A helix-borne tryptophan, with a second one next to it in the sequence, is the landmark of this site on barstar (barnase inhibitor) from Microlunatus. The binder is a nanobody. Every structure and every effect on binding described here is a computer model's estimate, and none has been measured.

Target sequence: MSGLRGGVRRVLGPAEEVGALLAEDGWDVGLVPRAGDDAALWDGLTSALALPGWFGRNLDALEEALHDLERPTALVVAAWWAYATARPDRWASLLELLTGRSAEEPPLLVVLAD

Starting nanobody: QVQLVESGGGLVQAGGSLRLSCTASGYSYIIDLMAWYRQAPGKERELVAAIADFGGPNYADSVKGRFTISRDNTKNTVSLQMDSLKPEDTAVYYCNAFSIDTEGNKVQLFWGQGTQVTVSS

Predicted structure:
């Protein structure tokens, strides 16, 4: 019996539809809305992962939160290109962190959607 | 290693046209997102245009209708056709590429060296 598998994937399609299919497959789904700046990105990540109000809103804090995940989790990033073009260097750092975590258990799946 | 090779900059009179080109050379993977940024002296770098491998283009408001970004995925080449150039388009233009490698576990970001575009009045 194979379990859910983590990773980083690109998909064509609306983030909400992709998220619904992943939820049917057993993922805890967090939707990160289109983010045009850092504030919107951190708001989206906080909401998608249901992080507490004391969350530090930086990569070290995010890494810690991701290690505390207890269930297979899917982050579906809507309009991913928006932050990727606004903050290309910071986008790359975020993706490196997410990619590293996606190889660990419990699985993290990161989906880059339209 | 992937390298970005830019060409097509130069001096042109206002109202003229230039075509910038940028090719990602190295391993033959499709680049997920390619973009042009520009930086004028004393100003912050700004996005000009971006295009994903299977998405439509996006443009800064200041260039919409005058600039056209396009890509050739078989060559990992992005081009920027710049028409109706204005002196305020004068800047160093940088090619940028973002890739998630085919294994899905390696993120790469590349910047070009920049090419000067000068638009005289």
């Amino acid at each position: 019996m194979s379990g859910l598998r983590g990773g980083v994937r690109r998909v064509l399609g609306p983030a909400e539809e992709v998220g619904a299919l992943l939820a049917e497959d057993g993922w805890d789904v967090g939707l990160v809305p289109r983010a045009g700046d850092d504030a919107a990105l951190w708001d989206g990540l906080t909401s998608a992962l249901a992080l507490p109000g004391w969350f530090g809103r930086n990569l070290d804090a995010l890494e810690e939160a991701l290690h505390d995940l207890e269930r297979p989790t899917a982050l579906v990033v809507a309009a991913w290109w928006a932050y990727a073009t606004a903050r290309p260097d910071r986008w790359a750092s975020l993706l490196e962190l997410l990619t590293g975590r996606s190889a660990e258990e419990p699985p993290l799946l990161v989906v880059l959607a339209d | 290693q992937v390298q970005l090779v830019e060409s097509g900059g130069g001096l042109v009179q206002a109202g003229g046209s230039l075509r910038l080109s940028c090719t990602a050379s190295g391993y033959s993977y499709i680049i997920d997102l390619m973009a042009w940024y520009r930086q004028a002296p004393g100003k912050e770098r700004e996005l000009v245009a971006a295009i994903a491998d299977f998405g439509g283009p996006n443009y800064a408001d200041s260039v919409k209708g005058r600039f056209t970004i396009s890509r050739d995925n078989t060559k990992n080449t992005v081009s920027l056709q710049m028409d109706s150039l204005k002196p305020e388009d004068t800047a160093v233009y940088y090619c940028n590429a973002f890739s998630i490698d085919t294994e899905g576990n390696k993120v790469q970001l590349f910047w070009g060296q920049g090419t000067q575009v000068t638009v005289s009045s």

Residues are numbered sequentially along each chain, without an antibody numbering scheme, and belong to the nanobody unless assigned to the target. At the start, Leu33 and Phe98 meet that tryptophan, target Trp80, while Asp32 and Asp53 pair with target Arg10. Each variant is compared with the parent sequence, meaning the best design up to that point.

Gly56Arg/Asn58Glu, in CDR2, is predicted to improve binding. Asn58 rests against target Trp81, whereas Glu58 hydrogen-bonds to it, plausibly because a carboxylate is a good acceptor for the indole NH. Position 56 has no lasting contact before or after, and Ile100 now reaches target Leu112. The edits cannot be credited separately, and both enter the parent sequence.

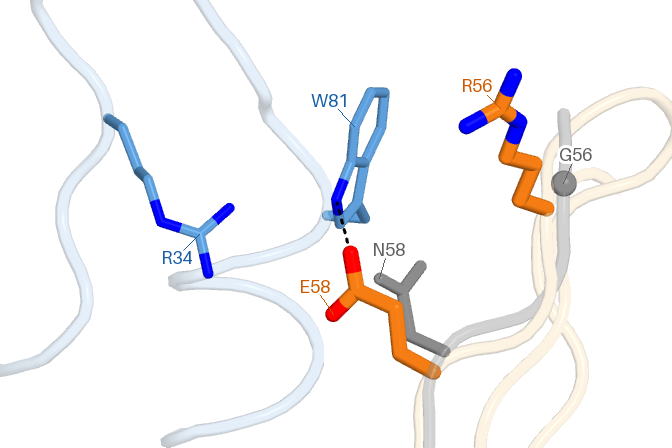
Gly56Arg/Asn58Glu near target Arg34 and Trp81, with old side chains in gray, new ones in orange and target residues in blue. The close-ups each come from a single predicted structure, whose polar contacts are dashed; the description keeps to bonds found in a majority of the models.

With Phe98Leu/Ile100Leu, in CDR3, the modelled interface deteriorates sharply. Leu98 still touches target Trp80 and Trp91, and Leu100 adds target Trp80 to its contact with target Leu112. Lost partners therefore do not explain the result, though a leucine may fit between tryptophans less well than a flat ring. The parent sequence stays.

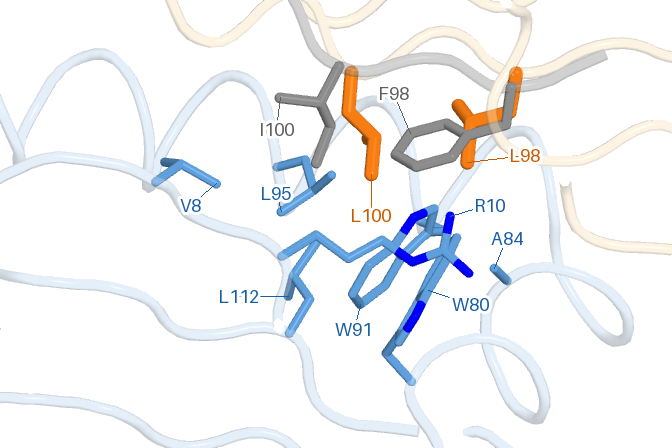
Phe98Leu/Ile100Leu among target Val8, Arg10, Trp80, Trp91 and Leu112.

Leu33Arg/Phe98Leu is predicted to be severely damaging and is set aside. In the parent sequence, Leu33 of CDR1 lies against target Trp80, Trp81 and Thr85, but the variant cannot be placed reliably on the target. Bringing a charge into this largely nonpolar patch while removing the ring at 98 is a likely cause.

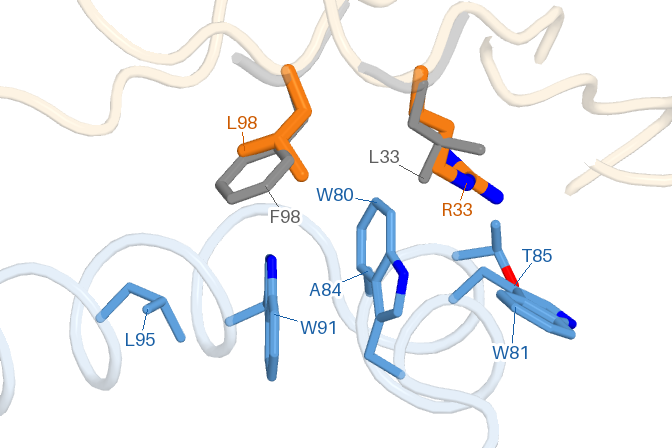
Leu33Arg/Phe98Leu laid onto the parent's pose, beside target Trp80, Trp81, Thr85 and Trp91.

Leu33Val/Glu103Pro is expected to be a far weaker binder, again with no trustworthy binding position, and is dropped. Valine may be too short to cover leucine's patch. Proline, meanwhile, could disturb CDR3 where Glu103 makes a backbone hydrogen bond to target Arg9.

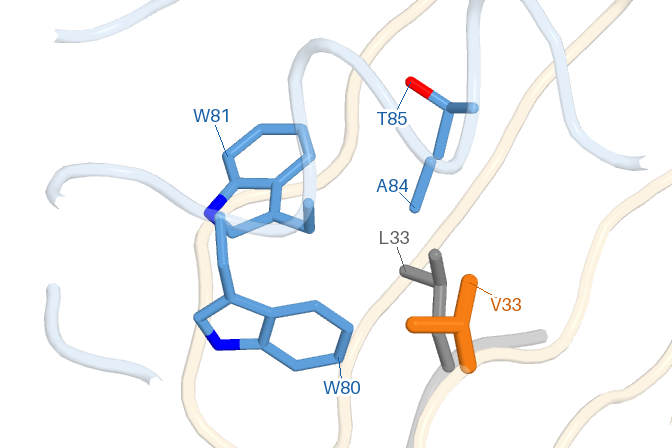
Leu33Val with target Trp80, Trp81, Ala84 and Thr85.

Ile100Val/Gly104Leu is predicted to be tolerated, with no real gain, so the parent sequence is retained. Position 100 trades target Leu112 for target Val8, keeping a nonpolar partner on the strands. Gly104 only grazes the target and Leu104 finds no steady partner, while Asn105 gains a hydrogen bond to target Ser102.

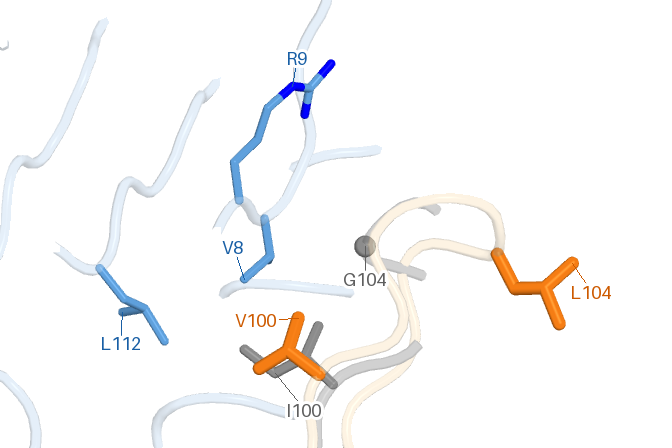
Ile100Val/Gly104Leu near target Val8, Arg9 and Leu112.

Glu58Asn/Leu109Tyr is predicted to impair binding greatly and is not kept. The reversion at 58 gives up the hydrogen bond to target Trp81. In CDR3, Tyr109 keeps leucine's contacts with target Pro88, Asp89 and Ala92 and adds hydrogen bonds to that aspartate's side chain and backbone. The contacts hardly explain so large a loss, and extra hydrogen bonds evidently guarantee nothing.

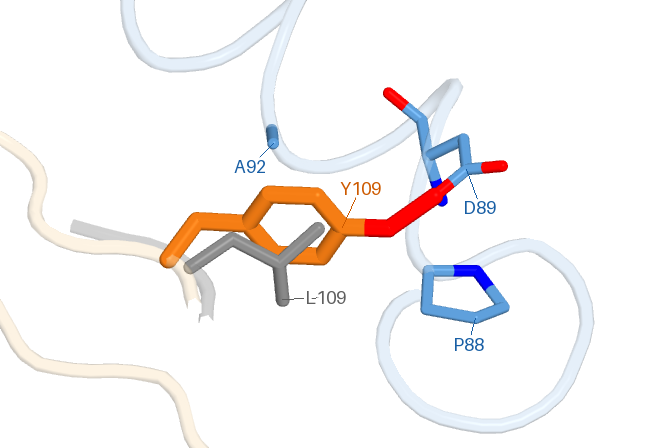
Leu109Tyr against target Pro88, Asp89 and Ala92.

The modelled interface deteriorates with Asn96His/Gly104Glu, which is discarded. Position 96 only brushes target Pro88 either way, and Glu104 has no stable partner. The losses lie elsewhere: Leu33 leaves target Trp81, and both Leu109 and Trp111 let go of target Asp89. This suggests that peripheral edits can shift how the nanobody sits.

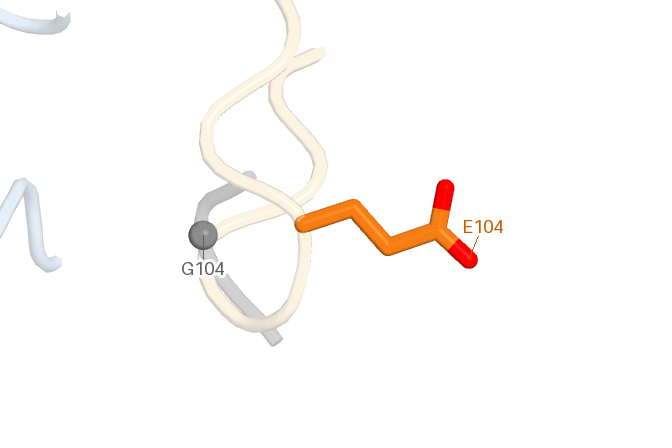
Gly104Glu, with the old binder laid onto the new pose and no target residue near enough to draw.

Phe98Lys/Asn105Leu is predicted to be highly damaging and goes no further. Phe98 normally lies against target Trp80 and Trp91, while Asn105 just skims target Thr99. No dependable pose emerges for the variant, perhaps because a charged, flexible lysine is a poor substitute for a ring in these aromatic surroundings.

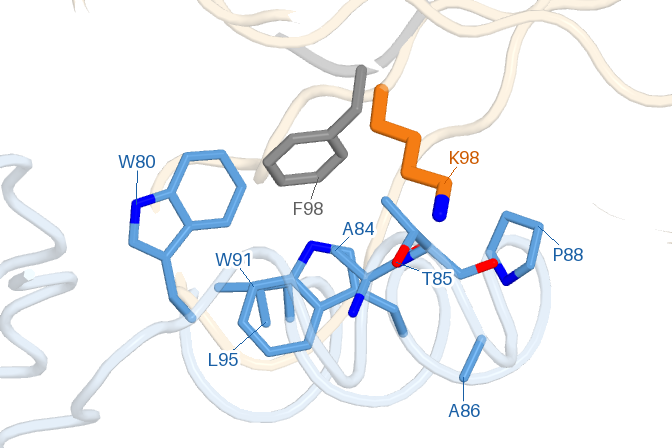
Phe98Lys laid onto the parent's pose, among target Trp80, Pro88, Trp91 and Leu95.

Glu58Pro/Asn105Ser is expected to be a weaker binder, leaving the parent sequence unchanged. Pro58 touches target Trp81 but has no side-chain acceptor to preserve the hydrogen bond, and it may strain the backbone. Ser105, like the asparagine it replaces, makes only glancing contact.

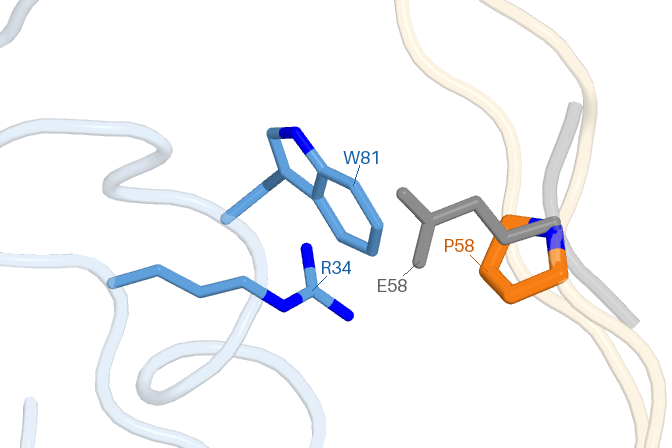
Glu58Pro beside target Arg34 and Trp81.

Asp32Gly/Val107Phe is predicted to impair binding heavily and is rejected. Gly32 loses the salt bridge to target Arg10 and most of its contact with target Trp80. In CDR3, Phe107 meets target Leu95 just as valine does, while Ile100 leaves target Leu112. New contacts, including a salt bridge from Glu58 to target Arg34, apparently fail to compensate.

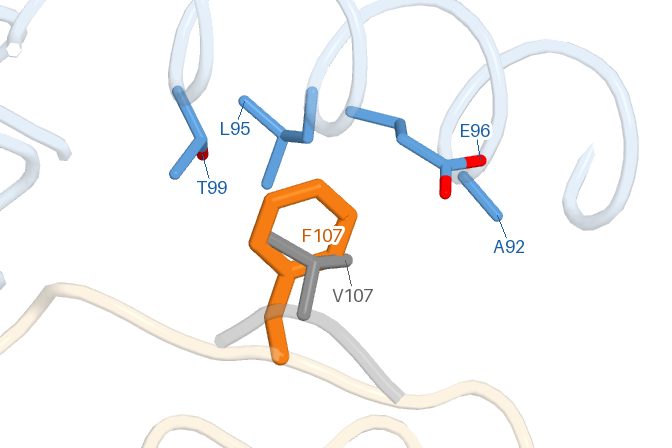
Val107Phe near target Ala92, Leu95, Glu96 and Thr99.

For Asp32Pro/Leu33Tyr, the modelled interface deteriorates, and neither edit is adopted. Pro32 stays against target Trp80 but cannot pair with target Arg10. The larger Tyr33 keeps target Trp80 and Thr85 and exchanges target Trp81 for Ala84, while Leu109 and Trp111 lose target Asp89. Both replacements of Asp32 remove its salt bridge, which suggests that the charge matters.

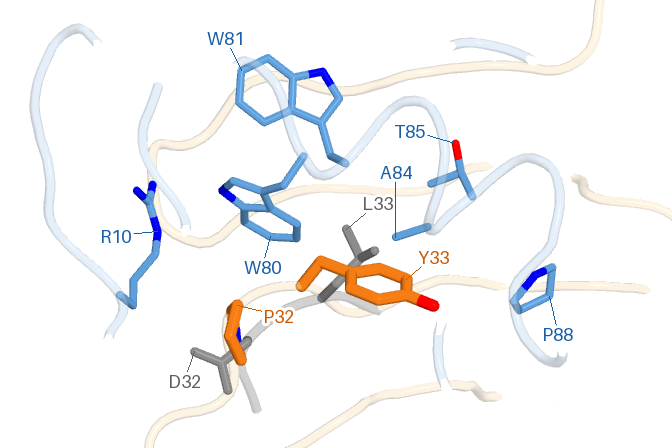
Asp32Pro/Leu33Tyr with target Arg10, Trp80, Trp81, Ala84 and Thr85.

Gly104Lys/Leu109Phe is predicted to be advantageous and becomes the parent sequence. Lys104 has no steady partner. Position 109 moves from target Pro88, Asp89 and Ala92 to target Trp91, Ala92 and Leu95, a nonpolar surface that should suit a phenyl ring. Framework Arg45 now forms a salt bridge with target Asp89, and Phe98 reaches target Leu112. The earlier tyrosine stays by the aspartate, possibly held by its hydroxyl, although different accompanying edits cloud the comparison.

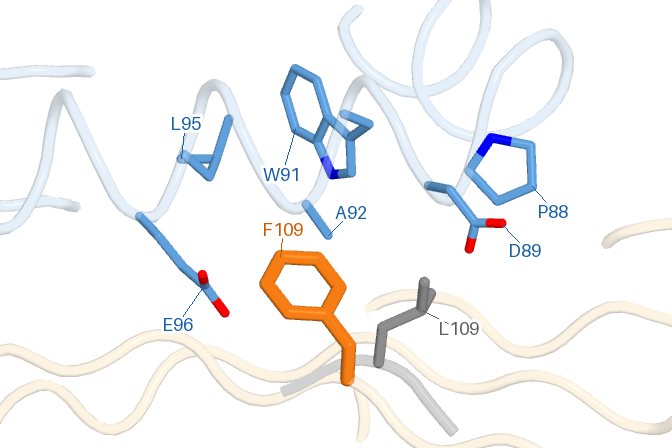
Leu109Phe among target Pro88, Asp89, Trp91, Ala92 and Leu95.

Ala52Leu/Ile100Val is expected to be a stronger binder, and both edits are carried forward. Ala52 in CDR2 makes no lasting contact, whereas Leu52 reaches target Trp80 and Trp81, presumably filling space beside their rings. Val100 keeps target Val8 and Arg10 but gives up Leu112. Since valine appears earlier in a neutral variant, leucine is the likelier contributor. Glu58 loses its hydrogen bond to target Trp81, so that bond seems dispensable here.

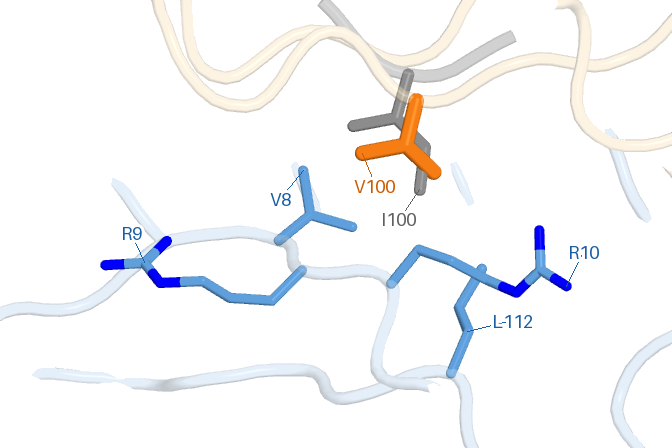
Ile100Val with target Val8, Arg9, Arg10 and Leu112.

Ala50Tyr/Arg56Lys leaves predicted binding about the same and is not taken up. Ala50 in CDR2 scarcely reaches target Thr85, while Tyr50 lies against both it and target Trp81. Lys56, however, lacks the contact that Arg56 now makes with that tryptophan. The gain and loss may cancel, or neither may matter much.

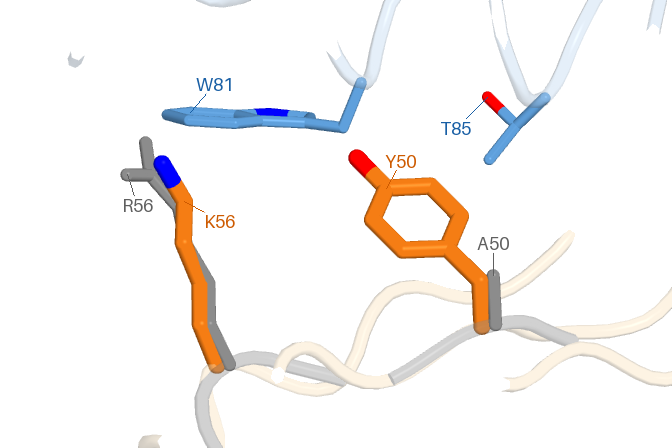
Ala50Tyr/Arg56Lys near target Trp81 and Thr85.

Asp53Asn/Phe98His is predicted to be very damaging, so the parent sequence stands. Neutral Asn53 in CDR2 loses the salt bridge to target Arg10, and Asp32 loses its own as well. His98 keeps target Trp80 and hydrogen-bonds to target Trp91, but no longer packs against that ring or target Leu112. Either the missing charge or the smaller, more polar ring could be responsible.

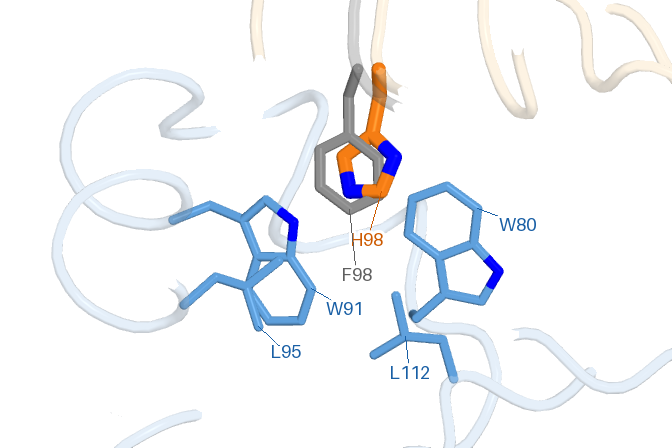
Phe98His among target Trp80, Trp91, Leu95 and Leu112.

The modelled interface deteriorates markedly with Phe98Leu/Asn105Ile, which is passed over. Leu98 retains only target Trp80, and Phe109 slips off target Trp91 and Leu95. In the current parent sequence, Asn105 touches target Gly7 and hydrogen-bonds to target Ser102 and the backbone of target Val8. An isoleucine side chain cannot make such bonds, and Ile105 lies against target Thr99 instead.

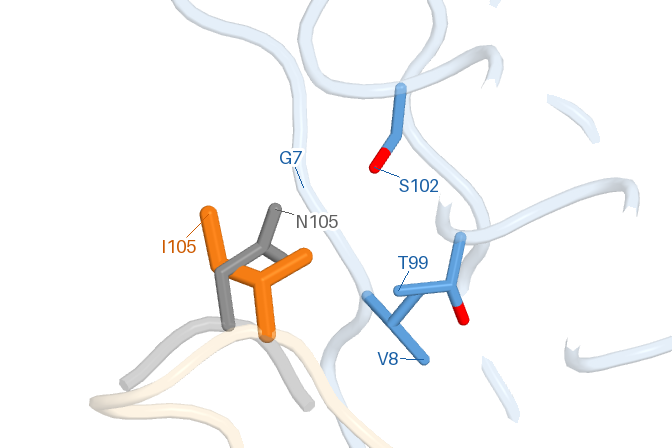
Asn105Ile with target Gly7, Val8, Thr99 and Ser102.

Leu52Met/Val107Arg is predicted to impair binding and is not retained. Met52 preserves the contacts with target Trp80 and Trp81, but Arg107 abandons valine's nonpolar partners, target Val8 and Leu95. Phe54, Arg56 and Phe98 also lose contacts. The charged side chain at 107 is the more likely cause, though it is not tested alone.

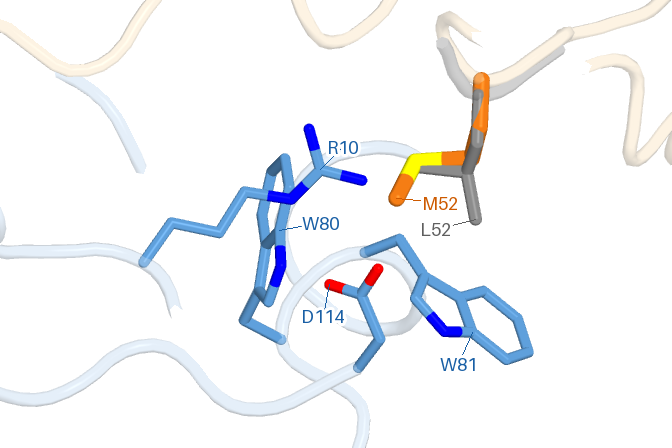
Leu52Met near target Arg10, Trp80, Trp81 and Asp114.

The best design overall carries Ala52Leu/Gly56Arg/Asn58Glu/Ile100Val/Gly104Lys/Leu109Phe. Its interface is modelled with confidence, and it is expected to be a much stronger binder than the starting nanobody.

Final nanobody: QVQLVESGGGLVQAGGSLRLSCTASGYSYIIDLMAWYRQAPGKERELVAAILDFGRPEYADSVKGRFTISRDNTKNTVSLQMDSLKPEDTAVYYCNAFSVDTEKNKVQFFWGQGTQVTVSS

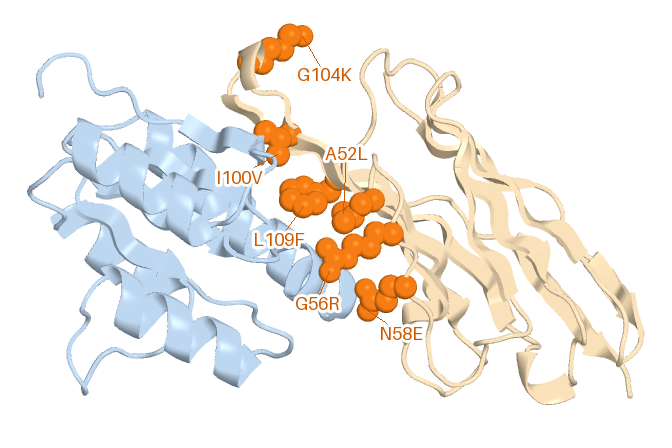
The whole final complex, with the target in pale blue, the binder in pale orange and side chains that differ from the start as orange spheres.

The predictions favor a binder that covers this target's tryptophans with well-fitted nonpolar side chains, although paired edits make each individual preference an inference. The most consistent is Phe98, against target Trp80, Trp91 and Leu112: every variant with leucine, lysine or histidine there fares far worse. Leu33 covers target Trp80 and Thr85, Leu52 spans target Trp80 and Trp81, and Phe109 covers target Trp91, Ala92 and Leu95. Compact valines at 100 and 107 suit the surface around target Val8.

Around this core, the predictions favor matched polar groups: Asp32 and Asp53 for target Arg10, Asn105 for target Ser102 and the Val8 backbone, and framework Arg45 and Trp111 for target Asp89. Framework Tyr37 adds a hydrogen bond to the backbone of target Thr85. They disfavor removing either aspartate, putting charge at 33, 98 or 107, changing the size of Leu33, and giving up nonpolar packing for an extra hydrogen bond.